# Fitting a helical minibinder to a bacterial aminotransferase

How does a small helical protein grip a surface that is both greasy and polar? This site on a bacterial aminotransferase mixes aromatic rings and methionines with positive charges and exposed backbone. A binder has to cover the nonpolar parts without stranding polar groups that would otherwise be satisfied by water.

Target sequence: MKITSKKRNLVIENNGNKIVEIQYRNWISNKVKTKLNGQTIEIKNKTIWRSELEIFKNSKKIGDITFKWNGNAIIKILNDKEEAIFSLKAKGFMKPYFELRNEESELVFVLKSSFKWRKMNYDFEVESIQNIYDENRILELLIYTAIVSRRYMINIAGAAGGAA

Starting binder, 87 residues: MEEKITLNEEELRDLLSGLFGSLESLLRSLKKKGASEEELLKVVDEFFERVFKFVGKFNVDQRTFQRFIFEQARSMLKVIEELKKSN

Structure prediction before any mutation:
Amino acid sequence: MKITSKKRNLVIENNGNKIVEIQYRNWISNKVKTKLNGQTIEIKNKTIWRSELEIFKNSKKIGDITFKWNGNAIIKILNDKEEAIFSLKAKGFMKPYFELRNEESELVFVLKSSFKWRKMNYDFEVESIQNIYDENRILELLIYTAIVSRRYMINIAGAAGGAA
Amino acid sequence: MEEKITLNEEELRDLLSGLFGSLESLLRSLKKKGASEEELLKVVDEFFERVFKFVGKFNVDQRTFQRFIFEQARSMLKVIEELKKSN
Repeated sequence: MKITSKKRNLVIENNGNKIVEIQYRNWISNKVKTKLNGQTIEIKNKTIWRSELEIFKNSKKIGDITFKWNGNAIIKILNDKEEAIFSLKAKGFMKPYFELRNEESELVFVLKSSFKWRKMNYDFEVESIQNIYDENRILELLIYTAIVSRRYMINIAGAAGGAA
Repeated sequence: MEEKITLNEEELRDLLSGLFGSLESLLRSLKKKGASEEELLKVVDEFFERVFKFVGKFNVDQRTFQRFIFEQARSMLKVIEELKKSN
């Protein structure tokens, strides 16, 4: 399974087939929209200068993402009666990779970054998917982690502020 | 066993500038010999892969490396664009 940059968007692919397209609507607000299983997922900055994102399904808030200054992130998803918490950790040097773990520190999957010079952007390879969650849950988490991981990569490269 | 040489920011900049400067010279020579845009792009593709492998033999600051490699990619896009205009 692969996550590829296509202009501003990210595409989740399996065996060459597009599964999900993550659409970046406004680069200033970092508003993101996608669909999964007939549901519209929207992800928005909570504030203009806070490192927090809010997650909406069909216009209902279902969670948030908090970035830490060390490149790690906490993803909280509230499904009806329970809050699920995941930790994303950035690791590695030249080819950073991102480990997603649940509250019990069980590995869920790994995203390995790849710099694409022609695109001036990054692709990701999805590895080590564990049989802890069903496919729909994995795809949902891939959407959130892809957004976070690309934001981190762009930030450490200074790509948005390269002229500034 | 863990004997990676550390490159500081200046050393890494000098290394990458030298490598990509040589690549630019090669691309200009290949263009003069009639290389197509696709052939030039493939040369740059392979060069980036080899640079990542080579620099991976050193200890370097992750943020600095990502910043420099992004700068080199921008430079190569400009070089390719210039060479297209010389058709």

The binder met the target through its second and third helices, and each mutant was compared with the working design, the best one up to that point. All structures and outcomes here came from computational prediction, and no binding was measured.

## 1. Q66W

Binder Q66, in helix 3, hydrogen-bonded to the target's Y122 and M94 backbone while resting against I156 and A157. Replacing it with tryptophan was predicted to stabilize the complex, and the mutant became the working design.

W66 gave up those hydrogen bonds but packed against target F115, Y122, I156 and A157. Elsewhere, binder R63 gained a hydrogen bond to the target's N155 backbone, and binder L77 reached target R118. Covering this largely nonpolar patch with a broad ring was probably worth more than the glutamine's polar contacts.

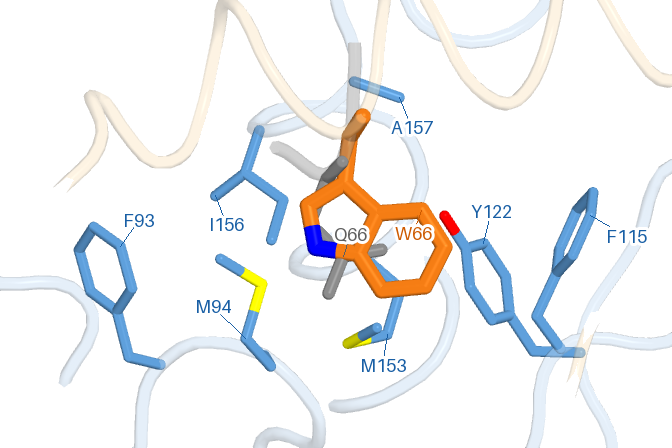
Q66W near target M94, F115, Y122, I156 and A157, with the old side chain in gray, the new one in orange and target residues in blue. Dashes in these pictures mark polar contacts in a single prediction; the discussion ignores those that don't recur across predictions.

## 2. F70W

One helical turn along, binder F70 lay against target F115, M120, Y122, A157 and A159. With tryptophan here, predicted binding was stronger, and the substitution was carried forward.

W70 kept most of those neighbors, traded A159 for I154 and A163, and formed a hydrogen bond to Y122. Binder W66 also picked up target P96, while binder R74 left target M120. The indole likely suited this spot because it offers both a wide nonpolar face and an NH donor.

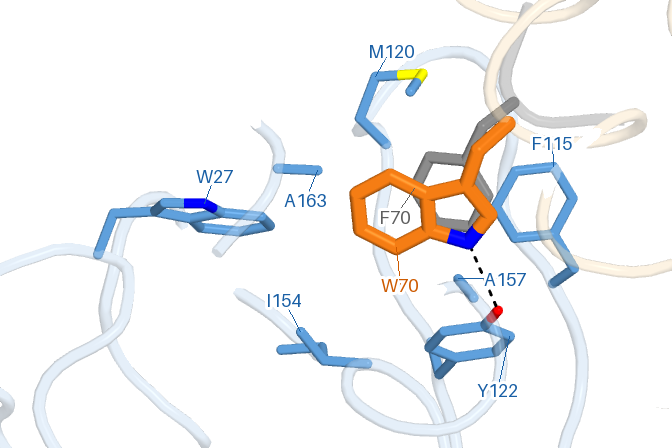
F70W among target F115, M120, Y122, I154, A157 and A163.

## 3. M76E

Binder M76, farther along helix 3, leaned on target W117. Glutamate in its place was computed to be highly unfavorable and was not kept.

E76 still touched W117, and the only contact lost was between binder W70 and target I154, so the contacts alone hardly explain so large an effect. One plausible cost was partly removing a carboxylate from water to set it against an aromatic ring.

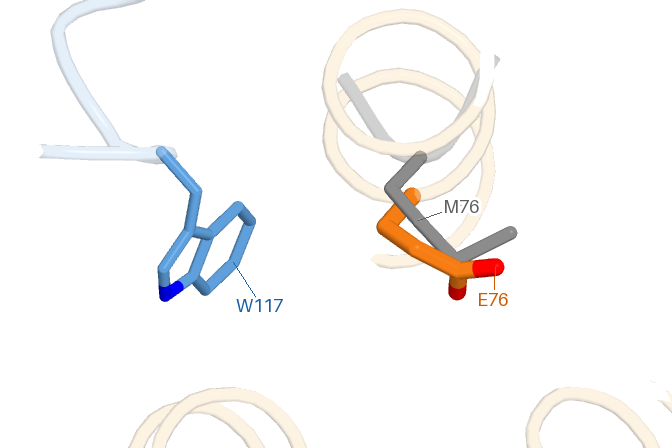
M76E beside target W117.

## 4. L77H

Next door, binder L77 packed against target W117, R118 and M120. The histidine mutant scored above the working design and took its place.

H77 retained that packing and added hydrogen bonds to the backbone of W117 and R118. These apparently outweighed the loss of contacts from binder W66 to target P96 and from binder W70 to target I154. A compact ring with polar nitrogens seems well matched to a spot where exposed backbone borders nonpolar side chains.

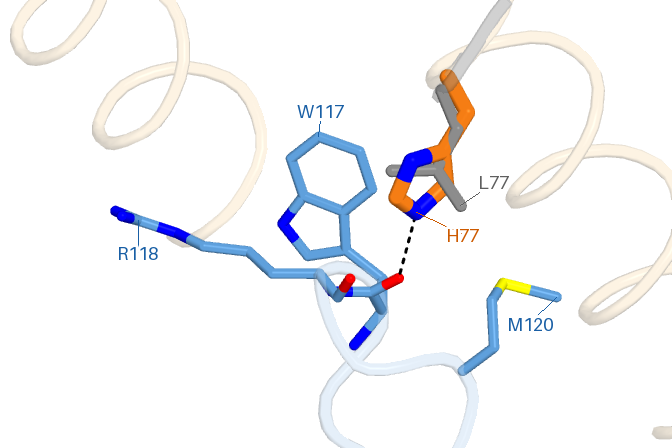
L77H with target W117, R118 and M120.

## 5. A73V

The methyl group of binder A73, in helix 3, sat against target F115 and M120. Substituting valine was predicted to destabilize the complex, so alanine stayed.

V73 touched the same residues, but its surroundings shifted. Binder F48 lost target F115, binder M76 lost target W117, and binder W70 exchanged target A159 for A160 and G161, while binder R74 regained target M120. The branched side chain may have wedged the surfaces apart, and valine is also less comfortable in a helix than alanine.

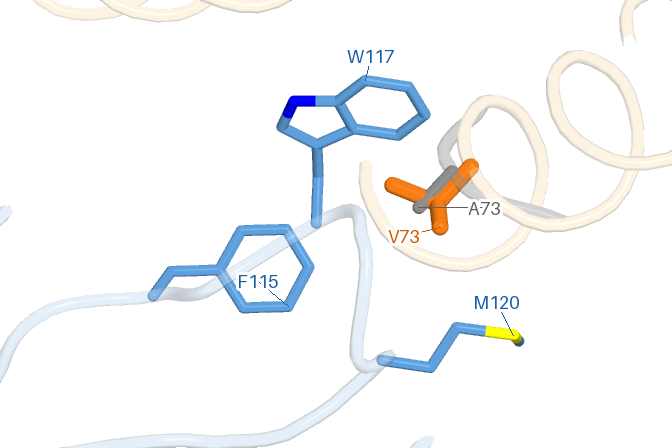
A73V near target F115, W117 and M120.

## 6. W70F

In the working design, binder W70 packed against target F115, M120, Y122, A157 and A159 and hydrogen-bonded to Y122. Restoring the original phenylalanine made predicted binding weaker, and tryptophan was retained.

F70 covered much the same patch, with A160 in place of A159, but could not make the hydrogen bond. This agreed with the earlier comparison, now with H77 present. The indole's NH, its greater size or both could account for the preference.

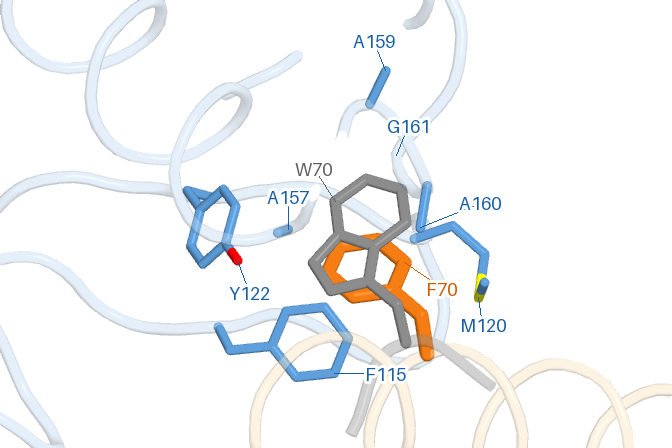
W70F among target F115, M120, Y122, A157, A159 and A160.

## 7. Q62M

Near the start of helix 3, binder Q62 packed against target F93 and I156 and hydrogen-bonded to Y152 and the F93 backbone. The methionine mutant scored about level with the working design, which stayed as it was.

M62 preserved the packing without the hydrogen bonds. Those bonds may have been worth little more than the ones glutamine makes with water, or better nonpolar contact may have offset their loss.

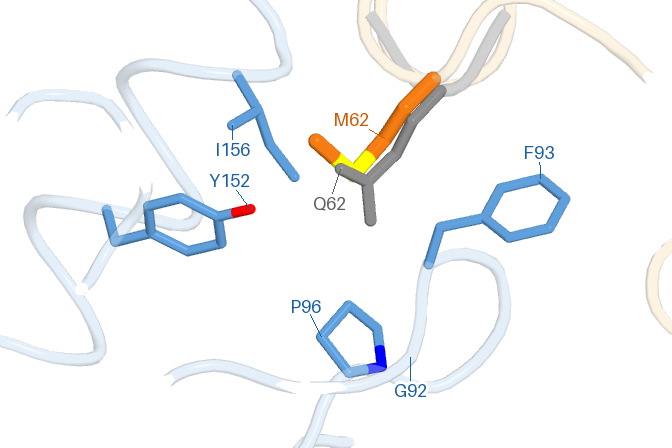
Q62M next to target F93, Y152 and I156.

## 8. H77Y

Binder H77 was nestled against target W117, R118 and M120, hydrogen-bonding to the backbone of W117 and R118. Tyrosine at this position was predicted to destabilize the complex severely and was set aside.

Y77 only grazed W117 and R118, losing the backbone bonds and the M120 contact, although binder R74 now touched that methionine. Leucine had packed here without hydrogen bonds, so fit was probably part of the problem: tyrosine may simply have been too long for the space.

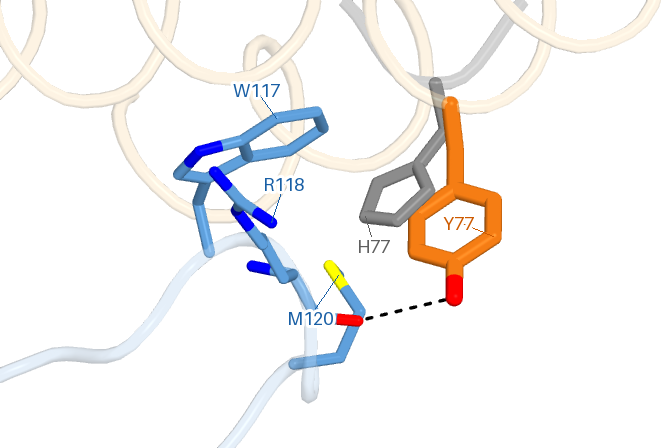
H77Y alongside target W117, R118 and M120.

## 9. D45K

In helix 2, binder D45 formed a hydrogen bond with target W117 and a salt bridge with target R118. The lysine mutant scored far below the working design, and aspartate remained.

K45 made neither interaction and scarcely reached W117. The salt bridges from binder E38 to target R118 and from binder E49 to target K95 disappeared as well. Reversing the charge likely turned attraction to R118 into repulsion, unsettling the helix's other pairings.

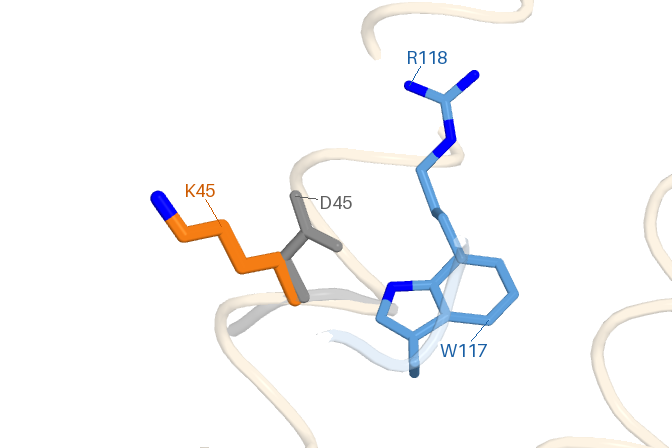
D45K facing target W117 and R118.

## 10. W70R

This substitution put arginine in place of binder W70, which hydrogen-bonded to target Y122 and packed on the patch around F115, M120 and A157. The change was computed to be unfavorable and was not adopted.

R70 kept a hydrogen bond to Y122 and added one to the M120 backbone, but no longer packed on Y122 or A159. Binder F48 lost target F115, while binder W66 and R74 gained target P96 and M120, respectively. Phenylalanine had offered a ring without hydrogen bonding, and arginine offered the reverse. Tryptophan probably outperformed both by combining the two.

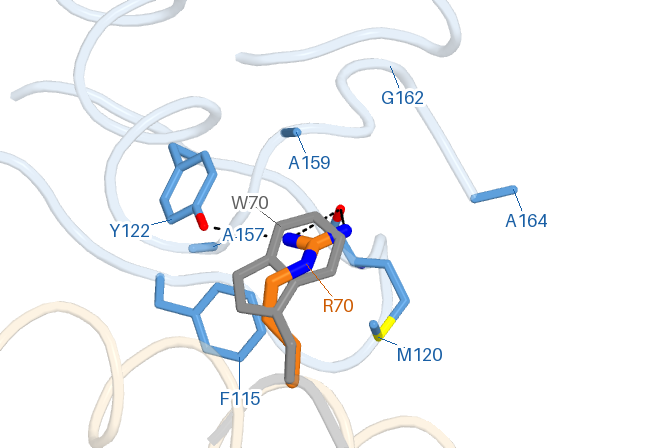
W70R among target F115, M120, Y122, A157 and A159.

## 11. E38A

Binder E38, in helix 2, shared target R118 with binder D45 through a salt bridge of its own. Trimming it to alanine left predicted binding essentially unchanged, and the working design kept glutamate.

A38 had no persistent contact with the target. The bridge evidently added little, perhaps because D45 already supplied a countercharge to the arginine.

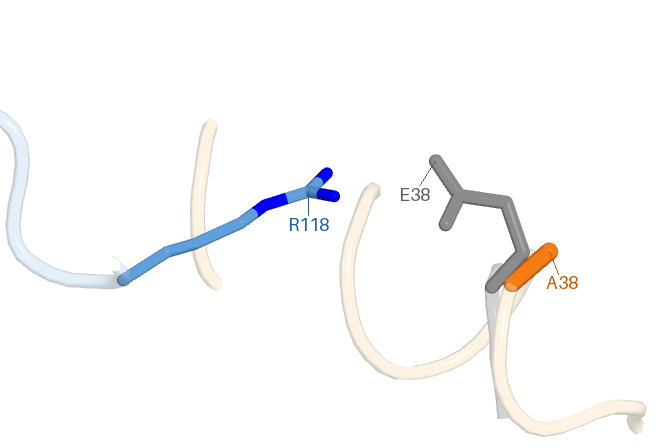
E38A near target R118.

## 12. Q62I

Isoleucine replaced binder Q62, which touched target F93 and I156 and hydrogen-bonded to Y152 and the F93 backbone. The substitution was computed to be roughly neutral and was not carried forward.

Like methionine, I62 kept the packing and lost the hydrogen bonds, though this time binder W66 bonded to the target's F93 backbone. Similar results with three different side chains suggest that this position is not particular about polarity.

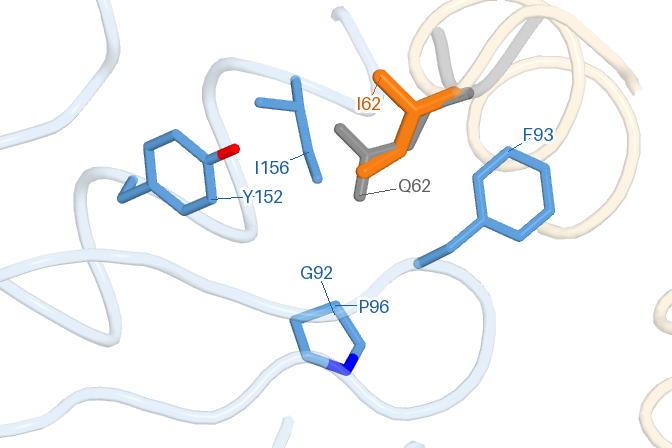
Q62I next to target F93, Y152 and I156.

## 13. A73Y

Binder A73, tucked against target F115 and M120, was changed to tyrosine. Predicted binding was much weaker, and alanine again stayed.

The prediction did not settle on a reliable arrangement of the complex, so no new contacts could be assigned. Together with the valine result, this suggests that the helix lies too close to the target here to accommodate extra bulk.

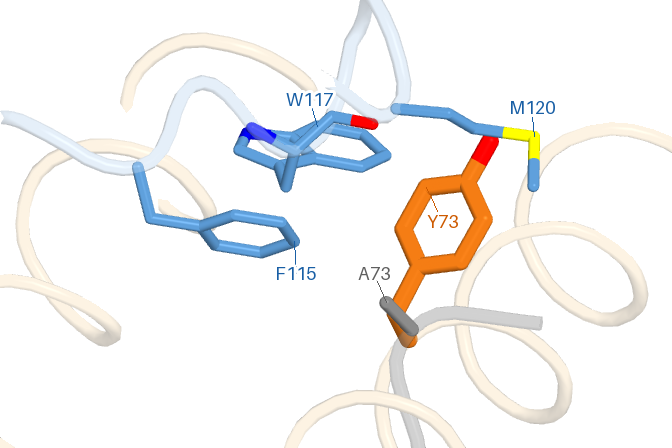
A73Y with target F115, W117 and M120.

## 14. W66R

By now binder W66 packed against target F115, Y122, M153, I156 and A157. With arginine there, the mutant scored far below the working design and was dropped.

R66 hydrogen-bonded to the backbone of F93 and M94 and touched P96, I156 and A157, but lost F115, Y122 and M153. Binder Q62 lost target Y152 and I156, and binder W70 lost its hydrogen bond to target Y122 while gaining contact with G161. As with the original glutamine, backbone bonds apparently could not substitute for broad aromatic packing, and a charge in this greasy patch may have added to the cost.

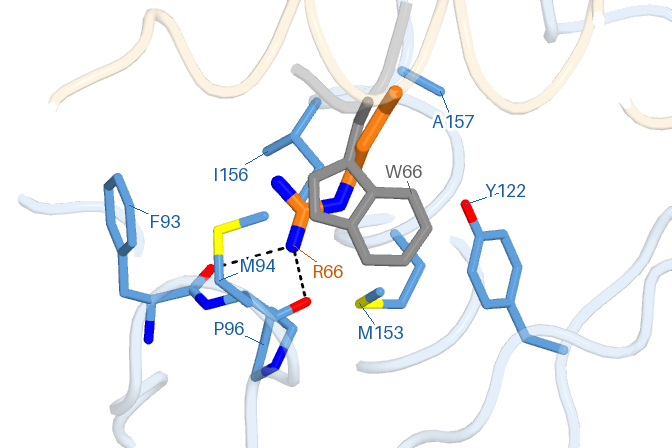
W66R among target F93, M94, P96, Y122, M153, I156 and A157.

## 15. E38P

Proline was substituted for binder E38, the glutamate paired with target R118. The predicted stability of the complex hardly moved, and the working design was unchanged.

P38 made no lasting target contact, again suggesting that this salt bridge was dispensable. Proline often disrupts helices, but this position lies near the start of helix 2, where it is more easily accommodated.

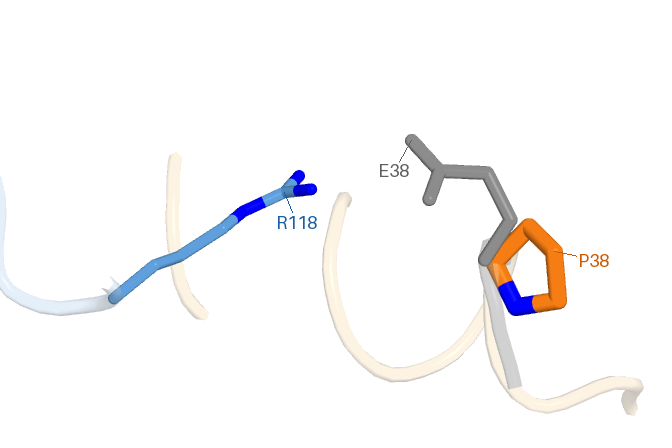
E38P near target R118.

## What this target wants

The best design was Q66W+F70W+L77H. It scored far above the starting binder, and its interface was predicted with confidence.

Final sequence: MEEKITLNEEELRDLLSGLFGSLESLLRSLKKKGASEEELLKVVDEFFERVFKFVGKFNVDQRTFWRFIWEQARSMHKVIEELKKSN

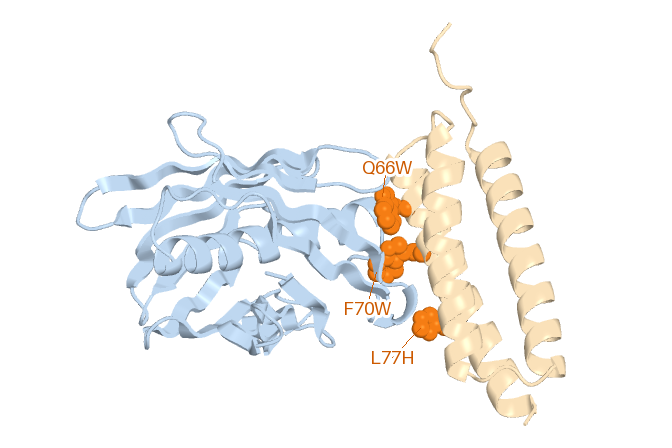
The final complex, with the target in pale blue, the binder in pale orange and side chains that differ from the start as orange spheres.

The predictions favor large aromatic side chains at the heart of helix 3. Tryptophans at binder positions 66 and 70 cover the target's F115, Y122 and A157, with W70 also hydrogen-bonding to Y122. Farther along, they favor a tiny alanine at 73, a nonpolar methionine at 76 against target W117, and a histidine at 77 that reaches the target's W117 and R118 backbone.

On helix 2, they favor aspartate at 45, facing target W117 and R118. Binder L41, V44, F48 and F52, along with F65 and I69 on helix 3, supply further modelled packing, though none was varied. Positions 38 and 62 tolerated every replacement tried.

The changes to avoid, according to the predictions, are extra bulk at binder position 73, tyrosine at 77, a negative charge at 76, a positive charge at 45, and arginine in place of either tryptophan. New hydrogen bonds were favored when they came with the packing intact, and did not make up for packing that was lost.